# Fitting a minibinder to a flagellar motor protein

How can a helical binder cover oily and aromatic side chains while accommodating the charges and exposed backbone among them? That is the problem posed by this site on a sodium-type flagellar motor component from Thermodesulfobacteriota.

Target sequence: MLNYLDKNDWETGLNYLFKSAEGGYELAYGDIGTILFLYKEDISSAEEWFEKAEDADCFLAPSAYYYGLLLGNEKGDTVKSLKYFRKSAEEGFELAYGELGFLLYLEKIDIDEAEEWFEKADAADCLEAPHAYEYGNLLIKERGDIEKGNFYLKKAENDGY

Starting binder, 78 residues: MRFSDRRRRYLDEHLLFAIYVAESFADLLEELNEDLHSEVAKEFAEIYKKVYSSDDFLAAYEEAQKEIKDLWERIKSQ

Predicted structure:
């Protein structure tokens, strides 16, 4: 069993992924991008491999989530980040729920939908502190629900936000 | 690195499974007729997709290992 917190383990895994990709296994593209992004921290190479996955239409939910993170955090491409978080969330990847709600609310794209995704994130125990903070704001400012809103603001504060 | 315990667990499980599938396919490529590479790659992709959608990751991982072994035996018997 490989341990991806150990840098030597991710290098071995990456080599197998490269070989499988060369053999036509296109689902490897997104996983290559993910390892490059998170473990090697090679943003340029990660982006190239995520683009290969995009061109092949071979994203699975976890890889779409990490591409969404790269697009938002490293490229400032909020529109495309939203697209990939939505793909990830709609395929059931629970870590994407809060990110999708977060962007839908902050960019004022769809407040009703943002609330639904925040609720899904909380139900899955995947509502991170920044997500809880903005959900609290949504409840107070858009719903007038002060008590529930303050609950989520306190939840964010308790997580060190 | 600022991963929650939940995010870390999902990452570890996903990548372990992805690498297992990739390793199995990469090892088979050396014995596989090049005409069959694309077709077999698609079969490996279907195994990964089916298992990935499961509610019980460990049970799904064990089933994927069985399906890959069966696929390997079928291909090598040709």
């Amino acid at each position: 069993m490989l341990n991806y917190l150990d840098k030597n383990d991710w290098e071995t895994g990456l080599n197998y992924l490269f070989k499988s990709a060369e053999g036509g296994y296109e689902l490897a593209y997104g996983d290559i991008g993910t390892i490059l992004f998170l473990y090697k921290e090679d943003i340029s190479s990660a982006e190239e491999w995520f683009e290969k996955a995009e061109d092949a239409d071979c994203f699975l939910a976890p890889s779409a989530y990490y591409y969404g993170l790269l697009l938002g955090n490293e490229k400032g491409d909020t529109v495309k980040s939203l697209k990939y978080f939505r793909k990830s969330a709609e395929e059931g990847f629970e870590l994407a729920y809060g990110e999708l709600g977060f962007l839908l609310y902050l960019e004022k794209i769809d407040i009703d939908e943002a609330e639904e995704w925040f609720e899904k994130a909380d139900a899955a125990d995947c509502l991170e502190a920044p997500h809880a903070y903005e959900y609290g704001n949504l409840l107070i400012k858009e719903r007038g629900d002060i008590e529930k809103g303050n609950f989520y603001l306190k939840k964010a504060e308790n997580d060190g936000y | 690195m600022r991963f929650s315990d939940r995010r870390r667990r999902y990452l570890d499980e996903h990548l372990l499974f992805a690498i297992y599938v990739a390793e199995s396919f990469a090892d088979l490529l050396e014995e596989l007729n090049e005409d069959l590479h694309s077709e077999v790659a698609k079969e490996f992709a279907e195994i990964y997709k089916k298992v990935y959608s499961s509610d019980d990751f460990l049970a799904a991982y064990e089933e994927a290992q069985k399906e890959i072994k069966d696929l390997w035996e079928r291909i090598k018997s040709q």

All structures and binding effects here are computed predictions, and none comes from experimental measurement. Every mutation is in the binder, and each variant is built from and compared with the best design so far, initially the starting binder.

## Arg8Tyr, Glu23Trp and Ala26Leu

Is binding predicted to survive Arg8Tyr, Glu23Trp and Ala26Leu intact?

Result: No, it weakens greatly. In the first helix, Tyr8 gains a backbone hydrogen bond with target Tyr66, Trp23 keeps contact with target Tyr16, and Leu26 spreads from target Lys19 to Tyr16 and Ser20. However, the binder shifts, and its Phe3 and Arg6 lose target Leu38 and Cys126, respectively. The added bulk may displace it, though no single mutation can be blamed.

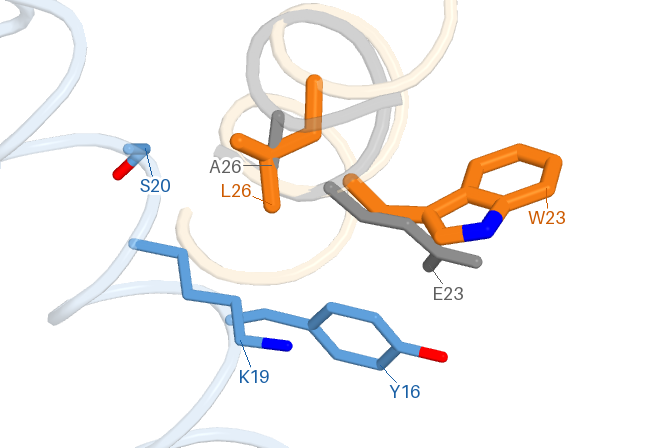
Ala26Leu and Glu23Trp near target Tyr16, Lys19 and Ser20, with old side chains gray, new ones orange and target residues blue. Here and below, any dashes link polar atoms that lie close in one sampled model; the text counts only contacts that most of the models share.

## Glu23Lys

Is the Glu23Lys variant predicted to bind more strongly?

Result: Yes, it appears to, and it becomes the best design so far. Both side chains rest against target Tyr16. Lysine's positive charge may suit that aromatic ring, or this acidic target generally, although no new contact confirms it.

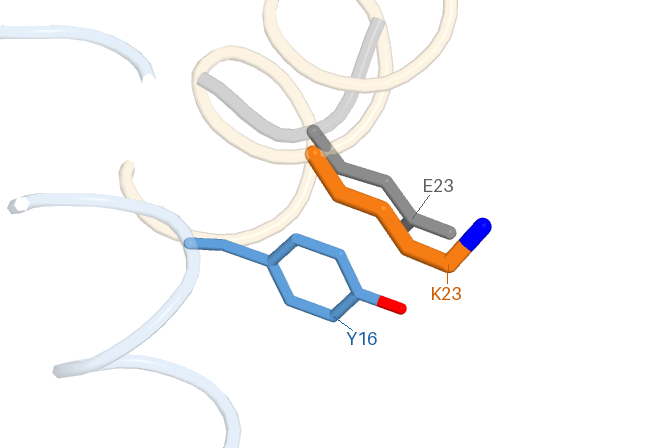
Glu23Lys beside target Tyr16.

## Phe25Ser and His37Gln

True or false: Phe25Ser with His37Gln boosts predicted affinity.

Result: False; it falls sharply. Binder Phe25 lies across target Ser20, Gly23 and Tyr25, whereas serine offers only a hydrogen bond to Ser20. Position 37 just grazes target Gly23 either way, and the second helix loses contacts with target Gly24, Tyr25 and Leu27. Removing the ring is the likelier cause, though the mutations come together.

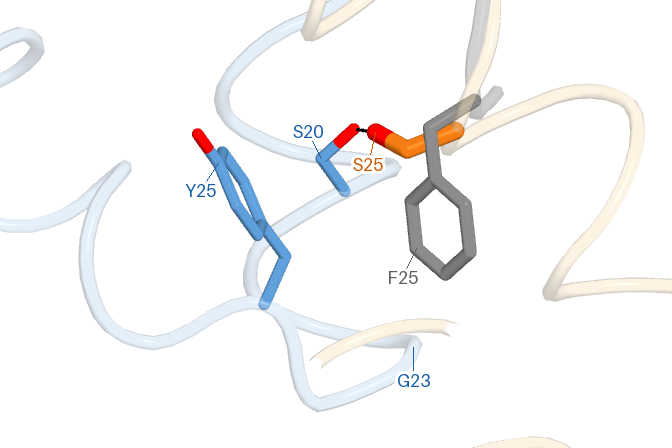
Phe25Ser near target Ser20, Gly23 and Tyr25.

## Phe25Met

Might Phe25Met make this a weaker binder?

Result: Yes, it is predicted to be weaker. Methionine still reaches target Ser20 and Tyr25 but loses Gly23. Hydrophobicity alone seems insufficient: a flat ring probably covers the backbone exposed at glycine better than a flexible chain does.

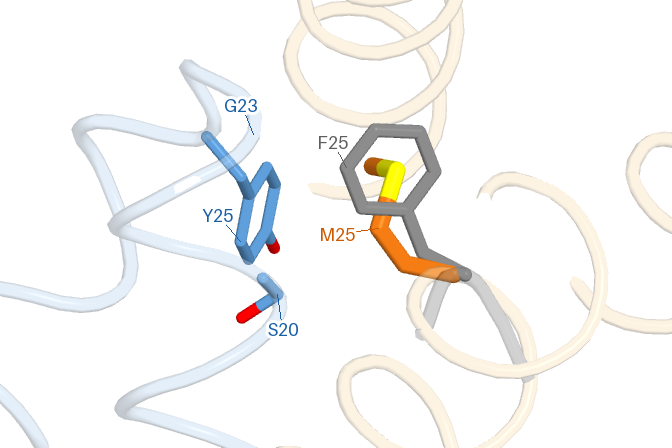
Phe25Met beside target Ser20, Gly23 and Tyr25.

## Ile19His and Phe25Thr

Are Ile19His and Phe25Thr tolerated without loss of predicted affinity?

Result: No, affinity is lost. His19 keeps isoleucine's contact with target Gly13 and adds Tyr4 and Tyr16. Thr25, like methionine, misses target Gly23, and binder Tyr48 loses its hydrogen bond to target Asp31. The decline fits a need for the ring at 25, leaving histidine's own effect unknown.

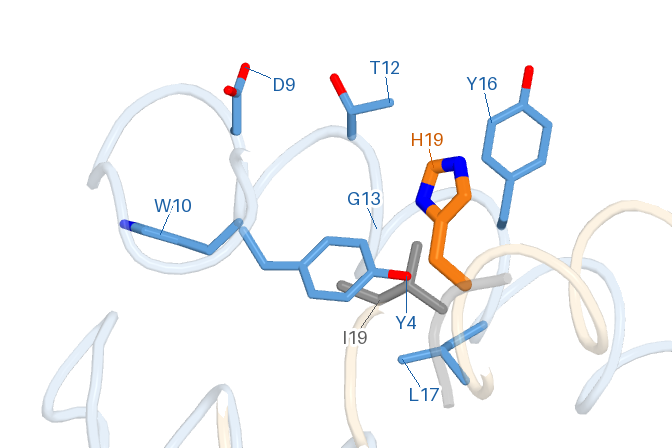
Ile19His among target residues including Tyr4, Gly13, Tyr16 and Leu17.

## Arg6Met and Ala18Tyr

Does modelled binding survive Arg6Met and Ala18Tyr intact?

Result: No, it is far weaker. Binder Arg6 hydrogen-bonds to the backbone of target Asp125; methionine cannot donate that bond and lies against target Glu128 instead. Tyr18 meets target Asp31 as alanine does, but with much more bulk. Binder Glu30 also loses its salt bridge to target Lys19. Either the missing donor or crowding could be responsible.

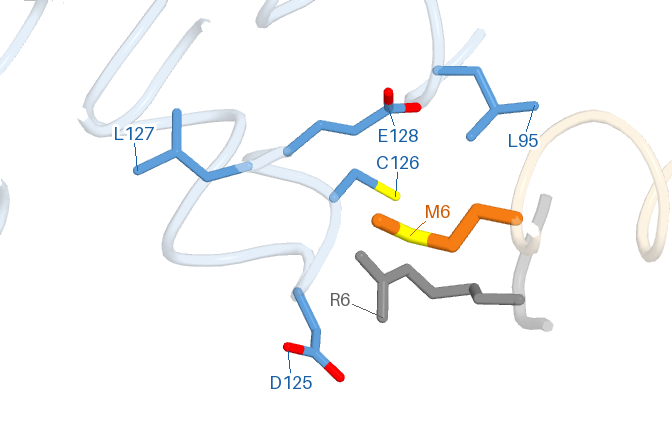
Arg6Met near target Leu95, Asp125, Cys126 and Glu128.

## Leu16Asp and Ala22Gly

Is the variant with Leu16Asp and Ala22Gly predicted to bind more strongly?

Result: No, it appears comparable, so it is not kept. Asp16 gives up leucine's contact with target Leu5 and only skims the target's N-terminal loop. Gly22 loosens alanine's contact with target Leu17. Those contacts may matter little, or opposing effects may cancel.

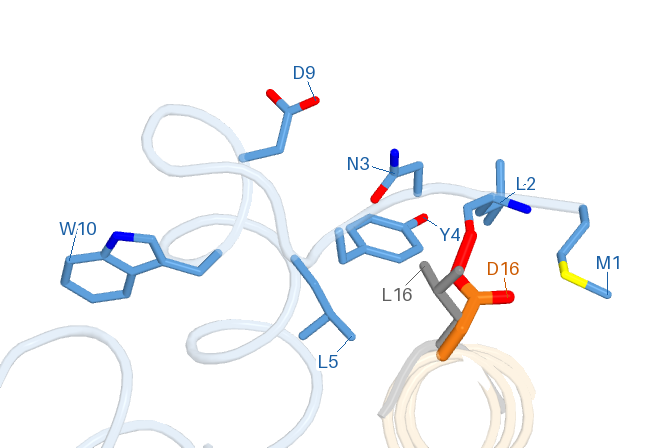
Leu16Asp beside the target's N-terminal residues, including Met1 through Leu5.

## Ala22Tyr, Phe25Lys and Tyr52Met

True or false: Ala22Tyr, Phe25Lys and Tyr52Met together raise predicted affinity.

Result: False; it drops steeply. Tyr22 reaches beyond target Leu17 to hydrogen-bond with Asp31 and the backbone of Leu27 and Ala28. Lys25 scarcely meets the patch that phenylalanine covers, and position 52 trades target Pro62 for Leu60. The new bonds do not rescue the combination, whose decline again fits a preference for Phe25.

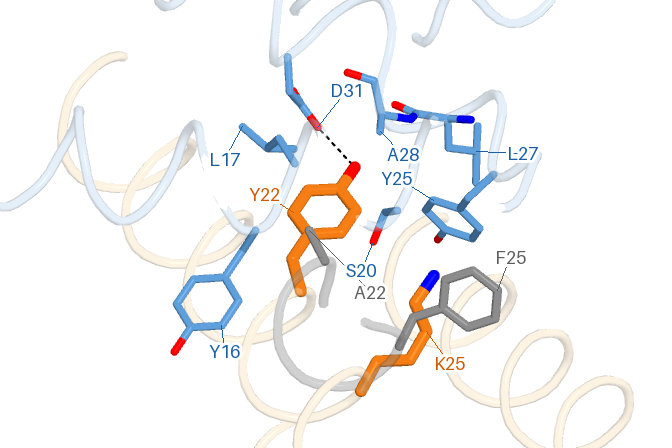
Ala22Tyr and Phe25Lys near target Leu17, Ser20, Tyr25, Leu27, Ala28 and Asp31.

## Tyr10Phe

Might Tyr10Phe weaken the binder's hold on the target?

Result: No, predicted binding is equivalent, and the mutation is not kept. The ring stays against target Phe93 while losing contact with Leu95. The tyrosine hydroxyl seems dispensable beside these nonpolar neighbors.

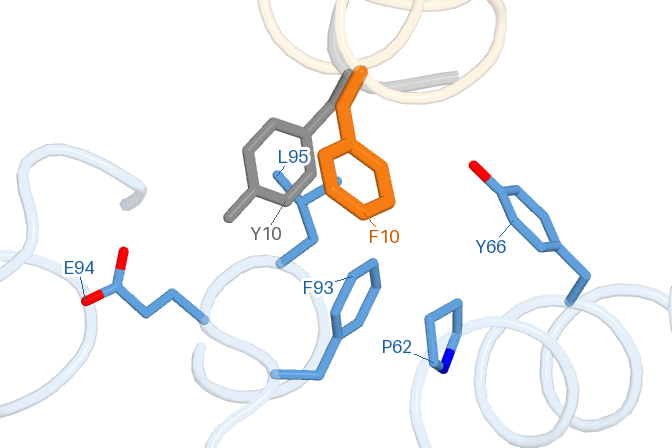
Tyr10Phe near target Pro62, Phe93, Glu94 and Leu95.

## Lys49Arg

Is Lys49Arg tolerated without loss of computed affinity?

Result: Yes, affinity is essentially unchanged, and lysine stays. From the second helix, either side chain leans on target Leu27, presumably through its hydrocarbon stem. Binder Glu30 loses its salt bridge to target Lys19 with no evident cost, suggesting that this pairing is not essential.

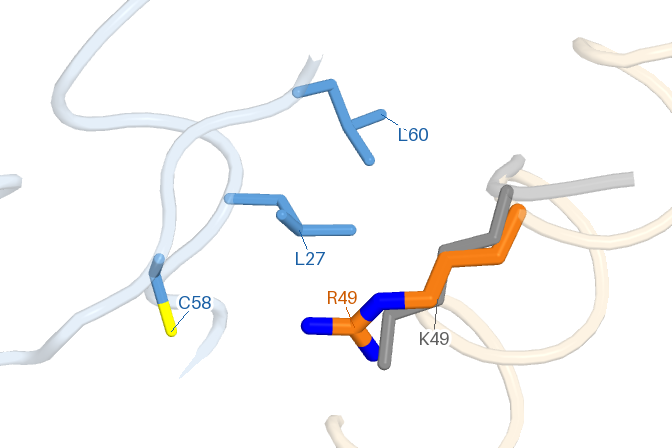
Lys49Arg near target Leu27, Cys58 and Leu60.

## Tyr10Phe, Leu16Asp and His37Trp

Is binding expected to survive Tyr10Phe, Leu16Asp and His37Trp intact?

Result: Yes, and it improves, so all three are carried forward. Phe10 holds target Leu95 but leaves Phe93. Asp16 exchanges leucine's nonpolar contact for a hydrogen bond to the backbone of target Tyr4, while binder Ile19 picks up target Leu5. Trp37 settles against target Gly23, which histidine only brushes.

Tyr10Phe is neutral alone, and Leu16Asp is neutral alongside Ala22Gly. That makes the broad tryptophan ring a plausible contributor, but Asp16's new bond may also help, and neither is tested alone.

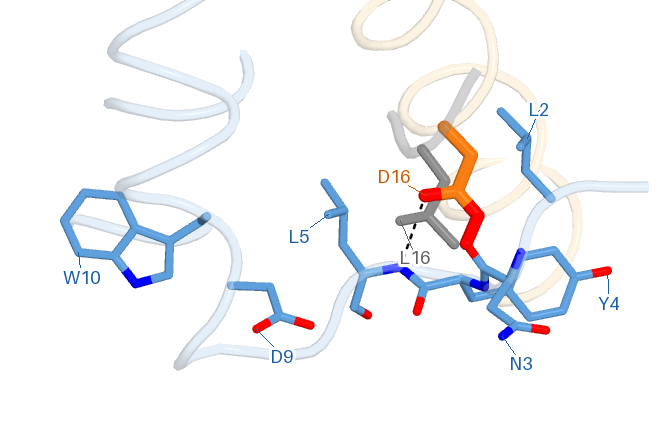
Leu16Asp beside target Leu2, Asn3, Tyr4 and Leu5.

## Glu13Ala

Is the Glu13Ala variant predicted to bind more strongly?

Result: Yes, and it becomes the best design so far. Neither side chain makes lasting contact with the target, although binder Met1 gains target Asn73 and binder Phe3 gains target Leu69. Any explanation is indirect: alanine may steady the first helix, or removing a negative charge may ease repulsion from the acidic target.

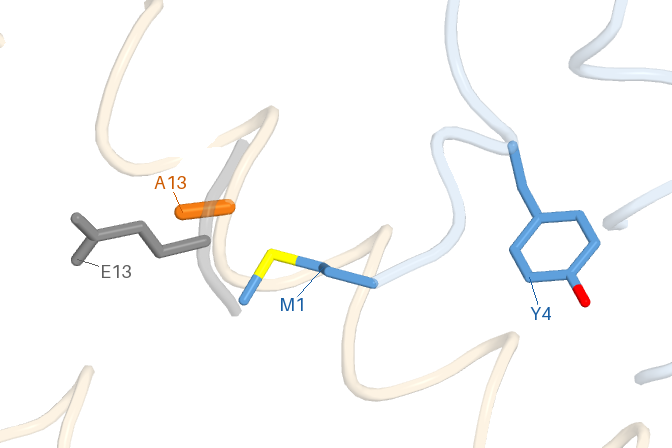
Glu13Ala with target Met1 and Tyr4.

## Phe10Met

True or false: Phe10Met boosts predicted affinity.

Result: False; it stays level, and phenylalanine is retained. Methionine preserves the contact with target Leu95. Unlike position 25, this position seems to need only a sizeable hydrophobic side chain, aromatic or not.

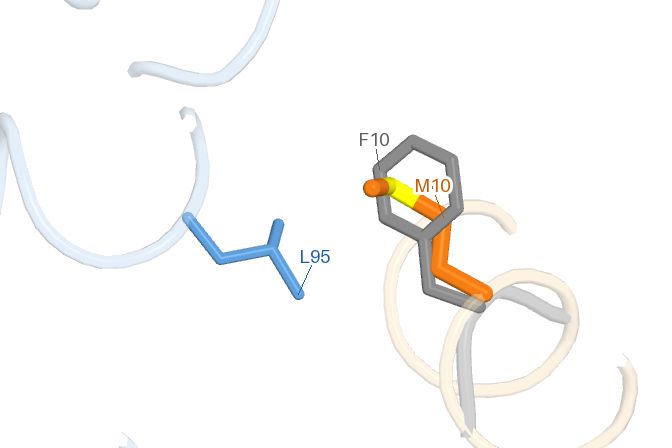
Phe10Met beside target Leu95.

## Arg6Lys and Lys49Arg

Might Arg6Lys with Lys49Arg make a weaker binder?

Result: No, it is predicted to be stronger, and both are kept. Lys6 gives up arginine's salt bridge with target Asp125, but hydrogen-bonds to the backbone of both Ala124 and Asp125 and touches Cys126. Arg49 keeps target Leu60 and loses Leu27, while binder Phe10 gains target Pro62.

Lys49Arg alone is neutral in an earlier design, which points tentatively to Lys6. Its compact ammonium group may fit these backbone carbonyls better than arginine's wide tip.

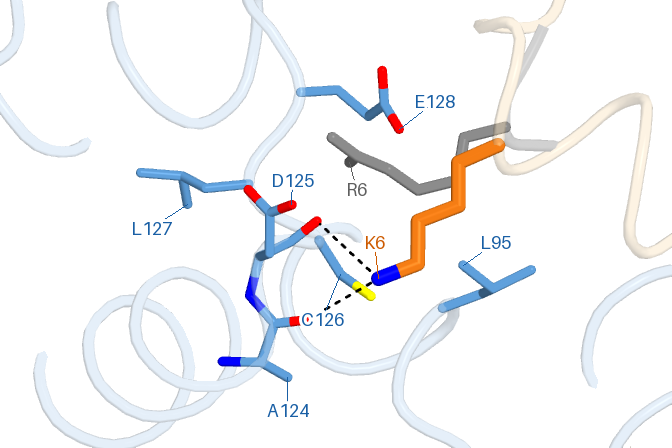
Arg6Lys near target Ala124, Asp125, Cys126 and Glu128.

## Ala45Gly

Is Ala45Gly tolerated without loss of modelled affinity?

Result: Yes, affinity is about the same, and alanine stays. Without the methyl group, contact with target Tyr25 and Leu27 fades, and binder Val21 and Phe44 also lose that tyrosine. Gains elsewhere may compensate, including a hydrogen bond from binder Arg7 to the backbone of target Cys126.

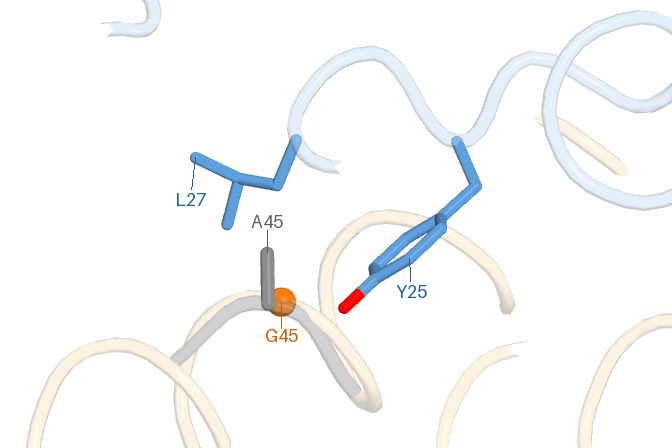
Ala45Gly near target Tyr25 and Leu27.

## Lys69Asn

Does predicted binding survive Lys69Asn intact?

Result: No, it weakens, so lysine stays. Position 69, in the third helix, has no persistent target contact with either residue. Yet binder Met1 loses target Leu38, binder Phe10 loses target Pro62, and binder Asp16 loses its bond to target Tyr4. Asparagine's poorer helix propensity or the lost positive charge may matter, but local contacts cannot explain the change.

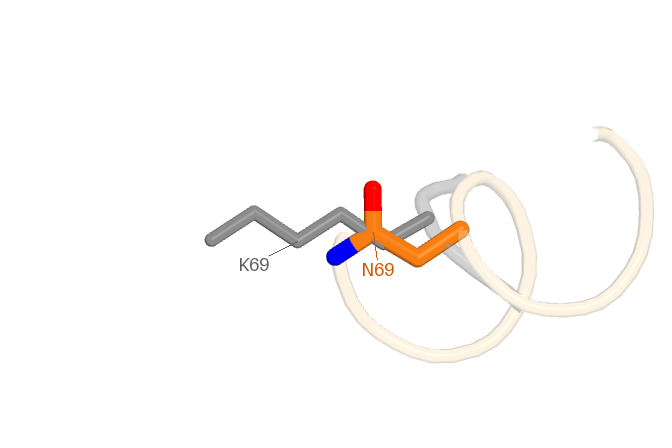
Lys69Asn, with no target residue close enough to be drawn.

## The final design

The best design overall carries Arg6Lys, Tyr10Phe, Glu13Ala, Leu16Asp, Glu23Lys, His37Trp and Lys49Arg. It is predicted to bind far better than the starting binder, with a confidently modelled interface.

Final sequence: MRFSDKRRRFLDAHLDFAIYVAKSFADLLEELNEDLWSEVAKEFAEIYRKVYSSDDFLAAYEEAQKEIKDLWERIKSQ

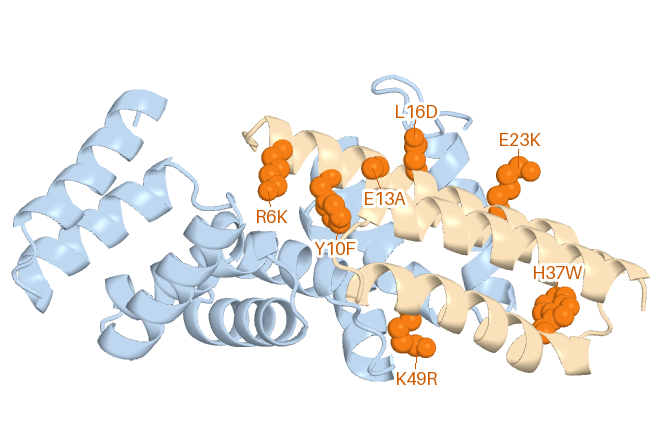
The final complex, with the target pale blue, the binder pale orange and side chains that differ from the start as orange spheres.

## What this target wants

The predictions favor broad rings over the target's Ser20, Gly23 and Tyr25 patch. Binder Phe25 is the clearest case, since every variant replacing it fares worse; Trp37 may extend that cover. Binder Leu11, Leu15, Ile19 and Tyr48 supply further nonpolar contact, and His14 and Tyr48 hydrogen-bond to target Asp31, though none is tested alone. Position 10 accepts tyrosine, phenylalanine or methionine.

At the target's loops, the models favor backbone hydrogen bonding, from binder Lys6 to target Ala124 and Asp125 and from binder Asp16 to target Tyr4 and Leu5. They also favor Lys23 and Ala13 over glutamate, and Lys69 over asparagine, all consistent with a less negative binder.

The predictions argue against losing the ring at 25 and, less certainly, against removing the donor at 6 or adding bulk at alanines 18, 22 and 26, changes seen only in combinations. New contacts count for little when the surrounding fit deteriorates.